User: A conserved serine, where acyl carrier proteins attach their phosphopantetheine arm, marks the site on this target, an acyl carrier protein from Streptomyces.

The target sequence is: MNQLTYTDLKALILACRSDLEELFESGDLSDTTFDEIDFDSLSRTELAEKINDSSGKEIPDDIVFEAATPRVLLEKVNAYLTGT

The starting minibinder, 77 residues long, is: SEEALIEKIAQDLTKRVRELKAMGLSERDFGREVRGLLPKLDRAVRTMARGRGIGFTPEFRARVFARFIELARPVIQ

In silico complex, binder last:
């Protein structure tokens, strides 16, 4: 069973939204909300697909759609992966 | 509300279509890319509706799609 690191999650987010690369380079976005970076419903869906592919598990979509920030998302995904 | 959710998802999809149009793709490639978005739309509608206690019915899905078509008509034509 694999846990995701912040670096892993950042790579997955950038795979959905490559335009955010410069923003991630300029600072830590762990506590920036997905709404603040305009991470829309289609991007959330794509991120959910990529997390499932990377982890080999089917993470409940609610986790990915409801997490306000990358930090919360990482915490909830890893909690799911380790509690299974 | 149902109307707010419909508008949000339709706007998200229309924005993605506008971005695809700006890429200068052939009509065939543009059509392929847009059709590839439809399963993602379906998944987003289902999940966001569930999170808000809104029933995911064929009628609700059709309302979202209808709003998307209305918004996207200027981009596609």
């Amino acid at each position: 069973m694999n846990q995701l690191t912040y670096t892993d999650l950042k790579a997955l987010i950038l795979a959905c939204r490559s335009d955010l690369e410069e923003l991630f380079e300029s600072g830590d976005l762990s506590d920036t909300t997905f709404d603040e970076i305009d991470f829309d419903s289609l991007s959330r869906t794509e991120l959910a697909e990529k997390i499932n592919d990377s982890s080999g598990k089917e993470i409940p979509d609610d986790i990915v759609f409801e997490a306000a920030t990358p930090r919360v998302l990482l915490e909830k995904v890893n909690a799911y992966l380790t509690g299974t | 509300s149902e109307e707010a959710l419909i508008e949000k998802i339709a706007q998200d999809l229309t924005k993605r279509v506008r971005e695809l149009k700006a890429m200068g793709l052939s009509e065939r490639d543009f059509g392929r890319e847009v059709r590839g978005l439809l399963p993602k739309l379906d998944r987003a509608v289902r999940t966001m509706a569930r999170g808000r206690g809104i029933g995911f019915t064929p009628e609700f899905r059709a309302r979202v799609f209808a709003r998307f078509i209305e918004l996207a008509r200027p981009v596609i034509q």

How is each mutation judged?

Model: Each round compares a variant with the baseline, the best design so far. All structures and effects come from computational prediction of the interface, and none is measured.

User: Tell me if K40->L in the binder compromises binding.

Model: Yes, predicted binding is severely compromised. K40, on the binder's second helix, lies against target T45 and E46 and forms a salt bridge with E49. Leucine cannot pair with an acid, which may be why the variant has no reliable bound arrangement.

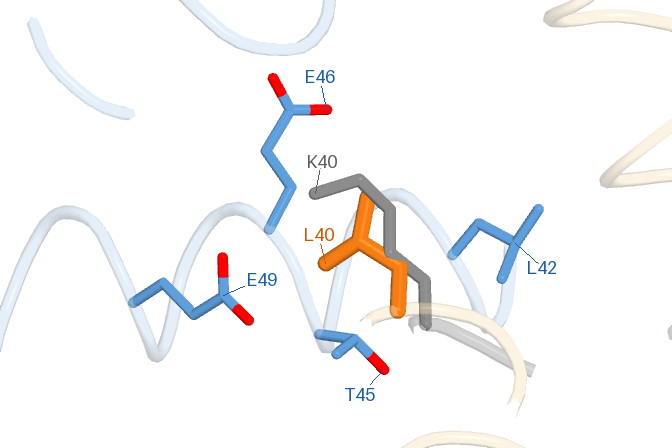
K40->L is shown with the old side chain gray, the new one orange, and target L42, T45, E46 and E49 blue. Each close-up shows one of several predicted models, with close polar atoms joined by dashes; a bond that most other predictions lack is treated as absent in the text.

User: Does R16->A reduce how well the binder holds on?

Model: Yes, the modelled hold is greatly reduced. R16, on the first helix, pairs with target D40 and E46, hydrogen-bonds to S43 and rests on L42. Alanine has neither the reach nor the charge, and the binder's placement becomes uncertain.

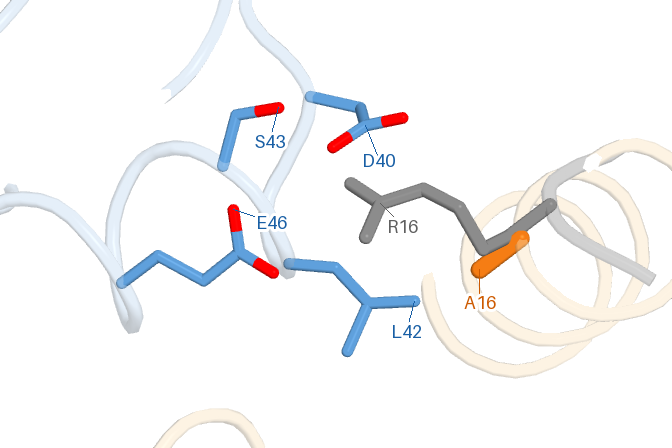
R16->A is shown with target D40, L42, S43 and E46.

User: Is the binder improved by D12->M?

Model: It appears not; predicted binding worsens sharply. D12, on the first helix, sits against the like-charged target D40 but hydrogen-bonds to both the side chain and backbone of S41, the conserved serine. Methionine yields no trustworthy complex, plausibly for want of those bonds.

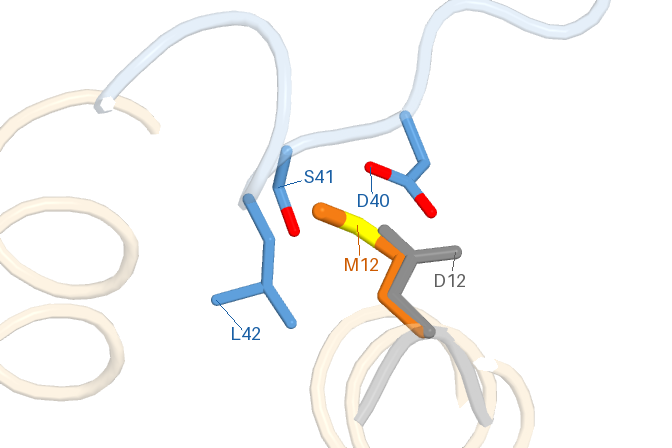
D12->M is laid onto the baseline's pose beside target D40, S41 and L42.

User: True or false: the D12->S variant would outperform the baseline.

Model: False, it is predicted to fall far short, with no dependable docking. Serine can hydrogen-bond, but its single short hydroxyl probably cannot reproduce the carboxylate's grip on target S41.

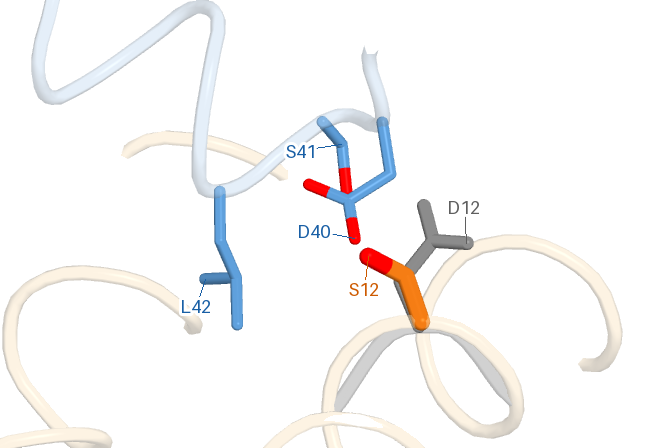
D12->S is laid onto the baseline's pose beside target D40, S41 and L42.

User: Tell me if R43->E compromises binding.

Model: Yes, computed binding is weaker. R43, on the second helix, leans on target T45 and forms salt bridges with E49 and D61. Glutamate would presumably repel both acids, though the variant's position is too uncertain to show this.

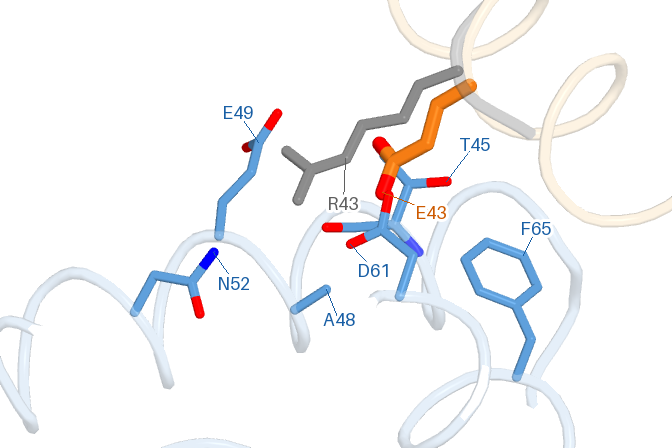
R43->E is overlaid on the baseline's pose near target T45, E49 and D61.

User: Does R43->S loosen the binder's hold?

Model: Yes, the expected hold is much looser, and no clear binding mode emerges. Serine adds no negative charge, so losing arginine's reach and salt bridges seems damaging in itself. The contacts don't explain why it costs more than glutamate.

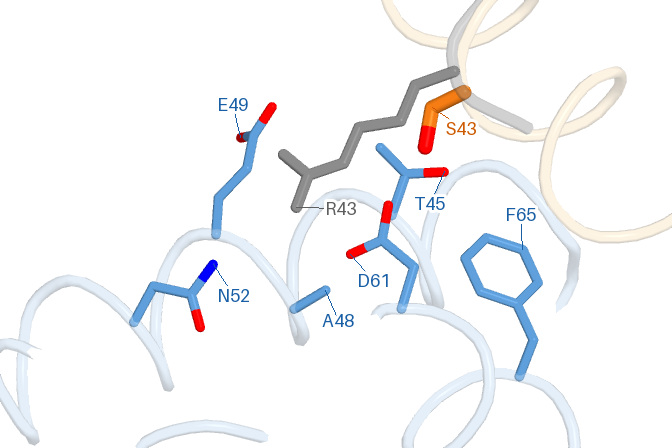
R43->S is overlaid on the baseline's pose near target T45, E49 and D61.

User: Is the binder improved by K40->S?

Model: It appears not; modelled binding is far worse and the placement unresolved. A small polar residue serves no better than leucine, suggesting that the positive charge near target E46 and E49 matters.

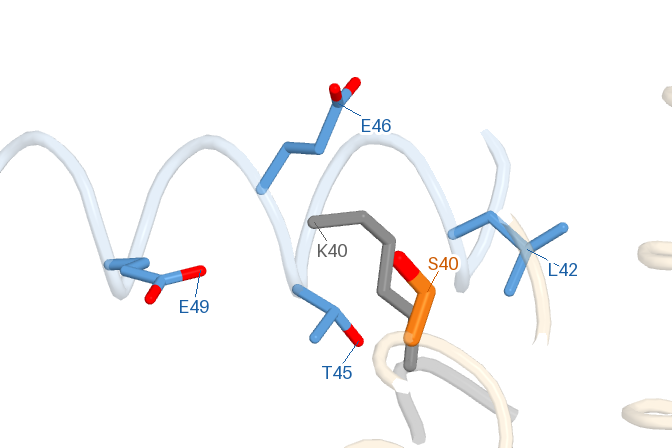
K40->S is shown with target L42, T45, E46 and E49.

User: True or false: G51->L would beat the baseline.

Model: True, it is predicted to bind far better, and it becomes the baseline. G51, on the second helix, only grazes target E66, whereas leucine nestles against D62, F65 and E66. It probably helps by covering the hydrophobic ring of F65, and may also steady the helix.

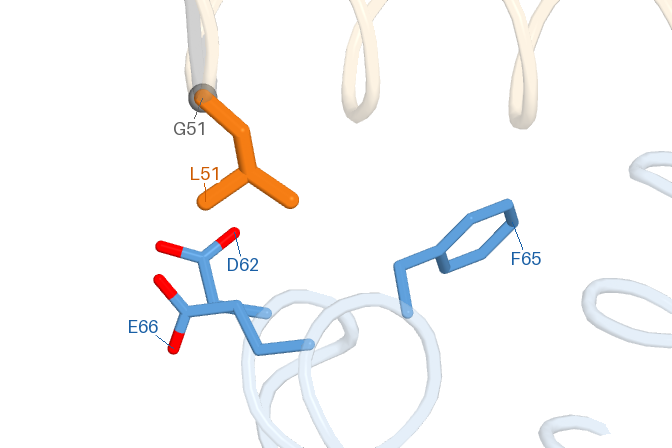
G51->L is shown with target D62, F65 and E66.

User: Tell me if D12->R compromises binding.

Model: Yes, predicted binding drops steeply, leaving no credible bound structure. Arginine might seem a good partner for target D40, but all three replacements suggest that aspartate's hydrogen bonds to target S41 outweigh the nearby repulsion.

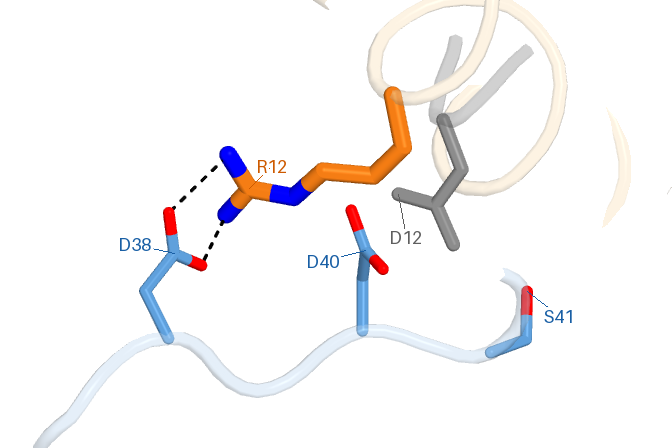
D12->R is shown with target D38, D40 and S41.

User: Does R43->Y reduce the binder's hold?

Model: Yes, the computed hold is much reduced, and the binder cannot be placed with confidence. Tyrosine is large but neutral, so bulk apparently cannot replace a positive charge near target E49 and D61.

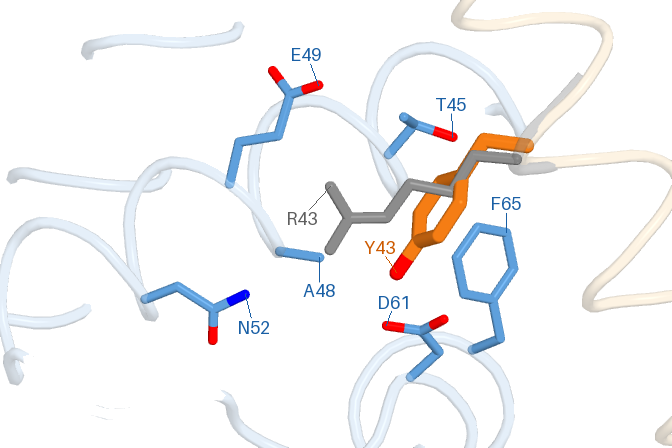
R43->Y is shown with target T45, E49, D61 and F65.

User: Is the binder improved by V45->A?

Model: It appears so; predicted binding strengthens, and the mutation is carried forward. Neither residue at this second-helix position keeps contact with the target, but binder L41 now meets target L42, and binder M48 meets target S41. The effect looks indirect, perhaps a small resettling of the helix.

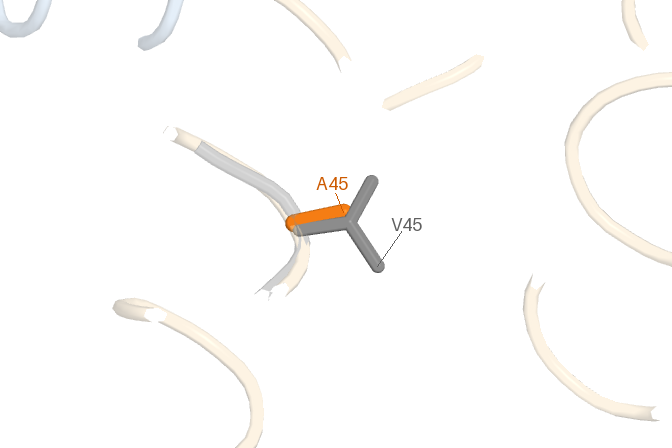
V45->A is shown with no target residue close enough to draw.

User: True or false: the L13->F variant would outperform the baseline.

Model: True, by a wide predicted margin, so the mutation joins the baseline. L13, on the first helix, only brushes target L42 at this stage. Phenylalanine presses against it, as binder L37 and K40 now do too.

K40 also gains a salt bridge to target E46 and loses a backbone hydrogen bond with T45, while binder R16 lets go of target D40 and S43. Better burial of L42 likely outweighs those losses.

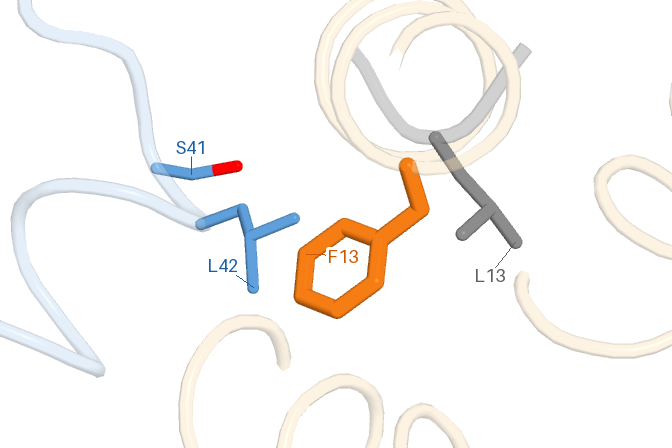
L13->F is shown with target S41 and L42.

User: Tell me if I9->V compromises binding.

Model: No, predicted binding is about the same, and the baseline keeps I9. Both side chains just skim target S41 from the first helix, so there seems little to lose by trimming a carbon.

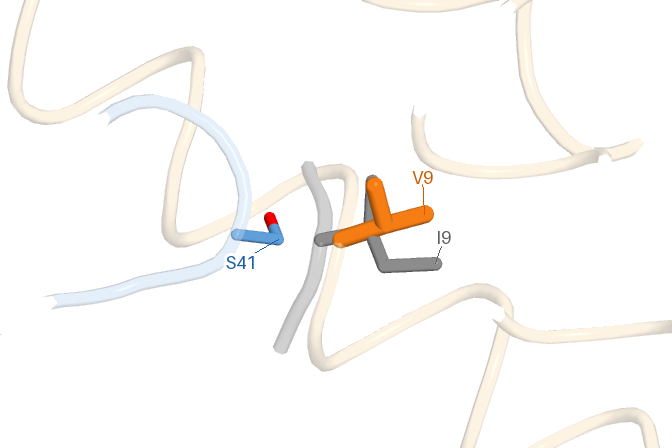
I9->V is shown with target S41.

User: Does L51->K weaken the binder's hold?

Model: Yes, the modelled hold weakens. Leucine lies against target D62, F65 and E66, while lysine scarcely reaches F65 and pairs with neither acid. Binder A44 also loses target F65, although binder R43 regains a bridge to target E49 that the baseline lacks. This patch seems to reward hydrophobic cover over charge.

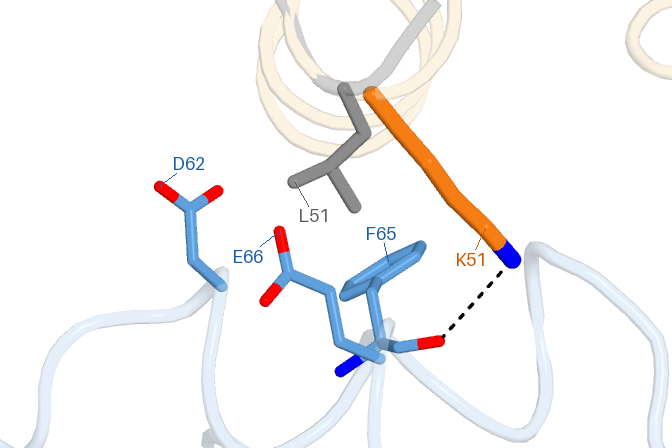
L51->K is shown with target D62, F65 and E66.

User: Is the binder improved by A44->Y?

Model: It appears not; computed binding is far worse. A44, on the second helix, rests on target F65. Tyrosine keeps that contact and reaches target S41, while binder F13 also meets S41 and binder R43 pairs with target E49. These added contacts don't explain the decline, though the ring may crowd a tight space.

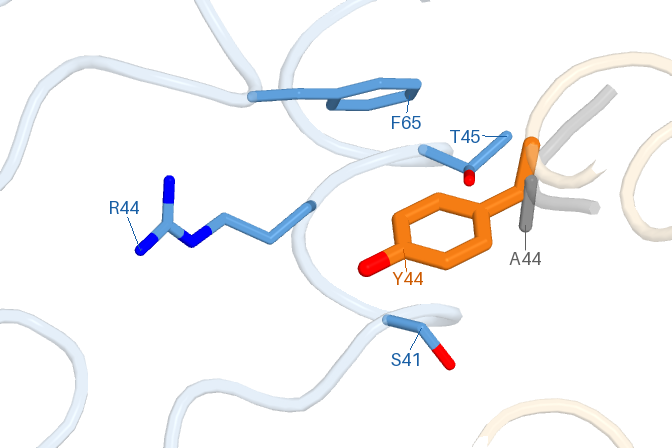
A44->Y is shown with target S41, R44, T45 and F65.

User: True or false: K8->E would beat the baseline.

Model: False, the two are predicted to roughly tie, so K8 stays. On the first helix, it has only glancing contact with target D40, and glutamate has no lasting contact. Binder T47 gains a hydrogen bond to target D61 and binder M48 picks up target S41, while binder A44 loses target F65, with little apparent net effect.

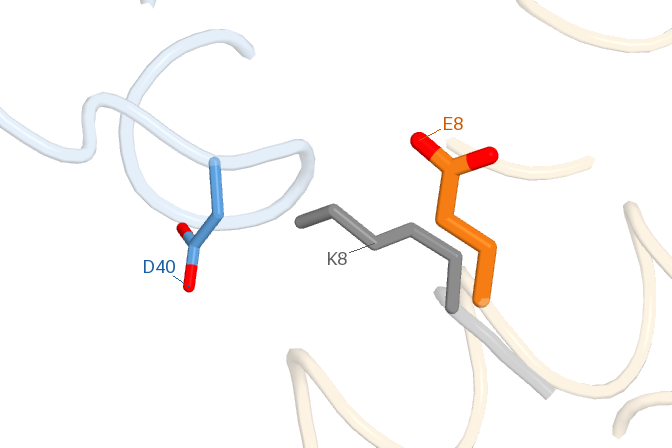
K8->E is shown with target D40.

User: Tell me if A44->Q compromises binding.

Model: Yes, predicted binding suffers heavily, and the complex is no longer well defined. Glutamine and tyrosine differ chemically but both outsize alanine, which suggests there is little room beside target F65.

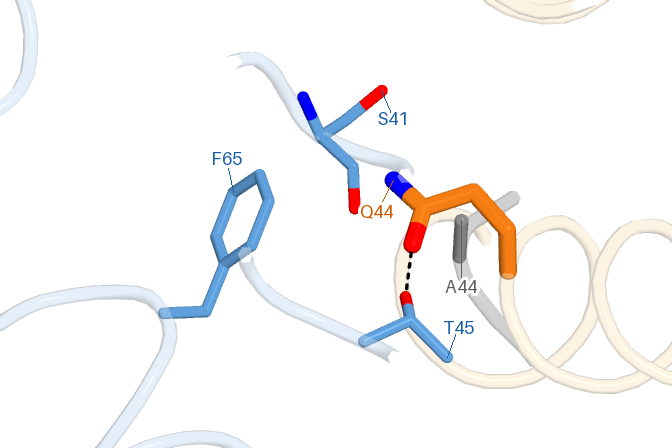
A44->Q is shown with target S41, T45 and F65.

User: Which design ranks highest overall?

Model: The one combining G51->L, V45->A and L13->F, which has a confidently modelled interface and is predicted to bind far better than the start.

Its sequence is: SEEALIEKIAQDFTKRVRELKAMGLSERDFGREVRGLLPKLDRAARTMARLRGIGFTPEFRARVFARFIELARPVIQ

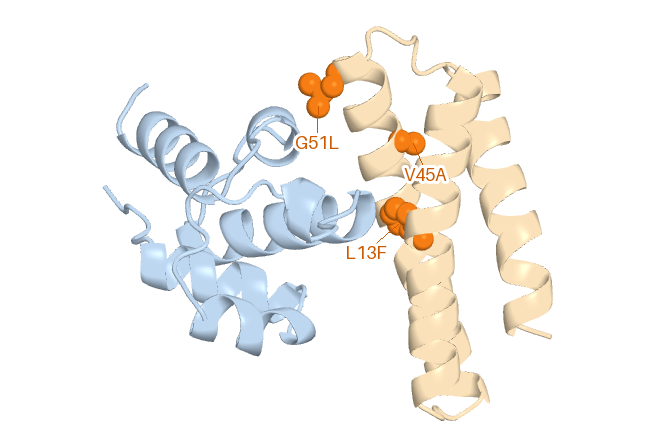
The whole final complex is shown with the target pale blue, the binder pale orange, and side chains that differ from the start as orange spheres.

User: What does this target want from a binder?

Model: The predictions favor covering two hydrophobic residues on an acidic surface. Target L42 suits an aromatic ring at binder position 13, supported by R16, L37 and K40. Target F65 suits leucine at binder position 51, alongside A44, T47 and M48.

Around these patches, they favor long, positive side chains: binder R16 pairs with target E46, K40 with E46 and E49, and R43 with D61. Binder R50 also pairs with target D62, though no mutation tests it. Aspartate is preferred at binder position 12, where it hydrogen-bonds to target S41, and alanine beats valine at binder position 45.

In the binder, the predictions argue against replacing D12, removing the positive charge at 16, 40 or 43, enlarging A44, or leaving glycine at 51. They also argue against adding positive charge merely because a target acid is near, since positions 12 and 51 both fare worse with it.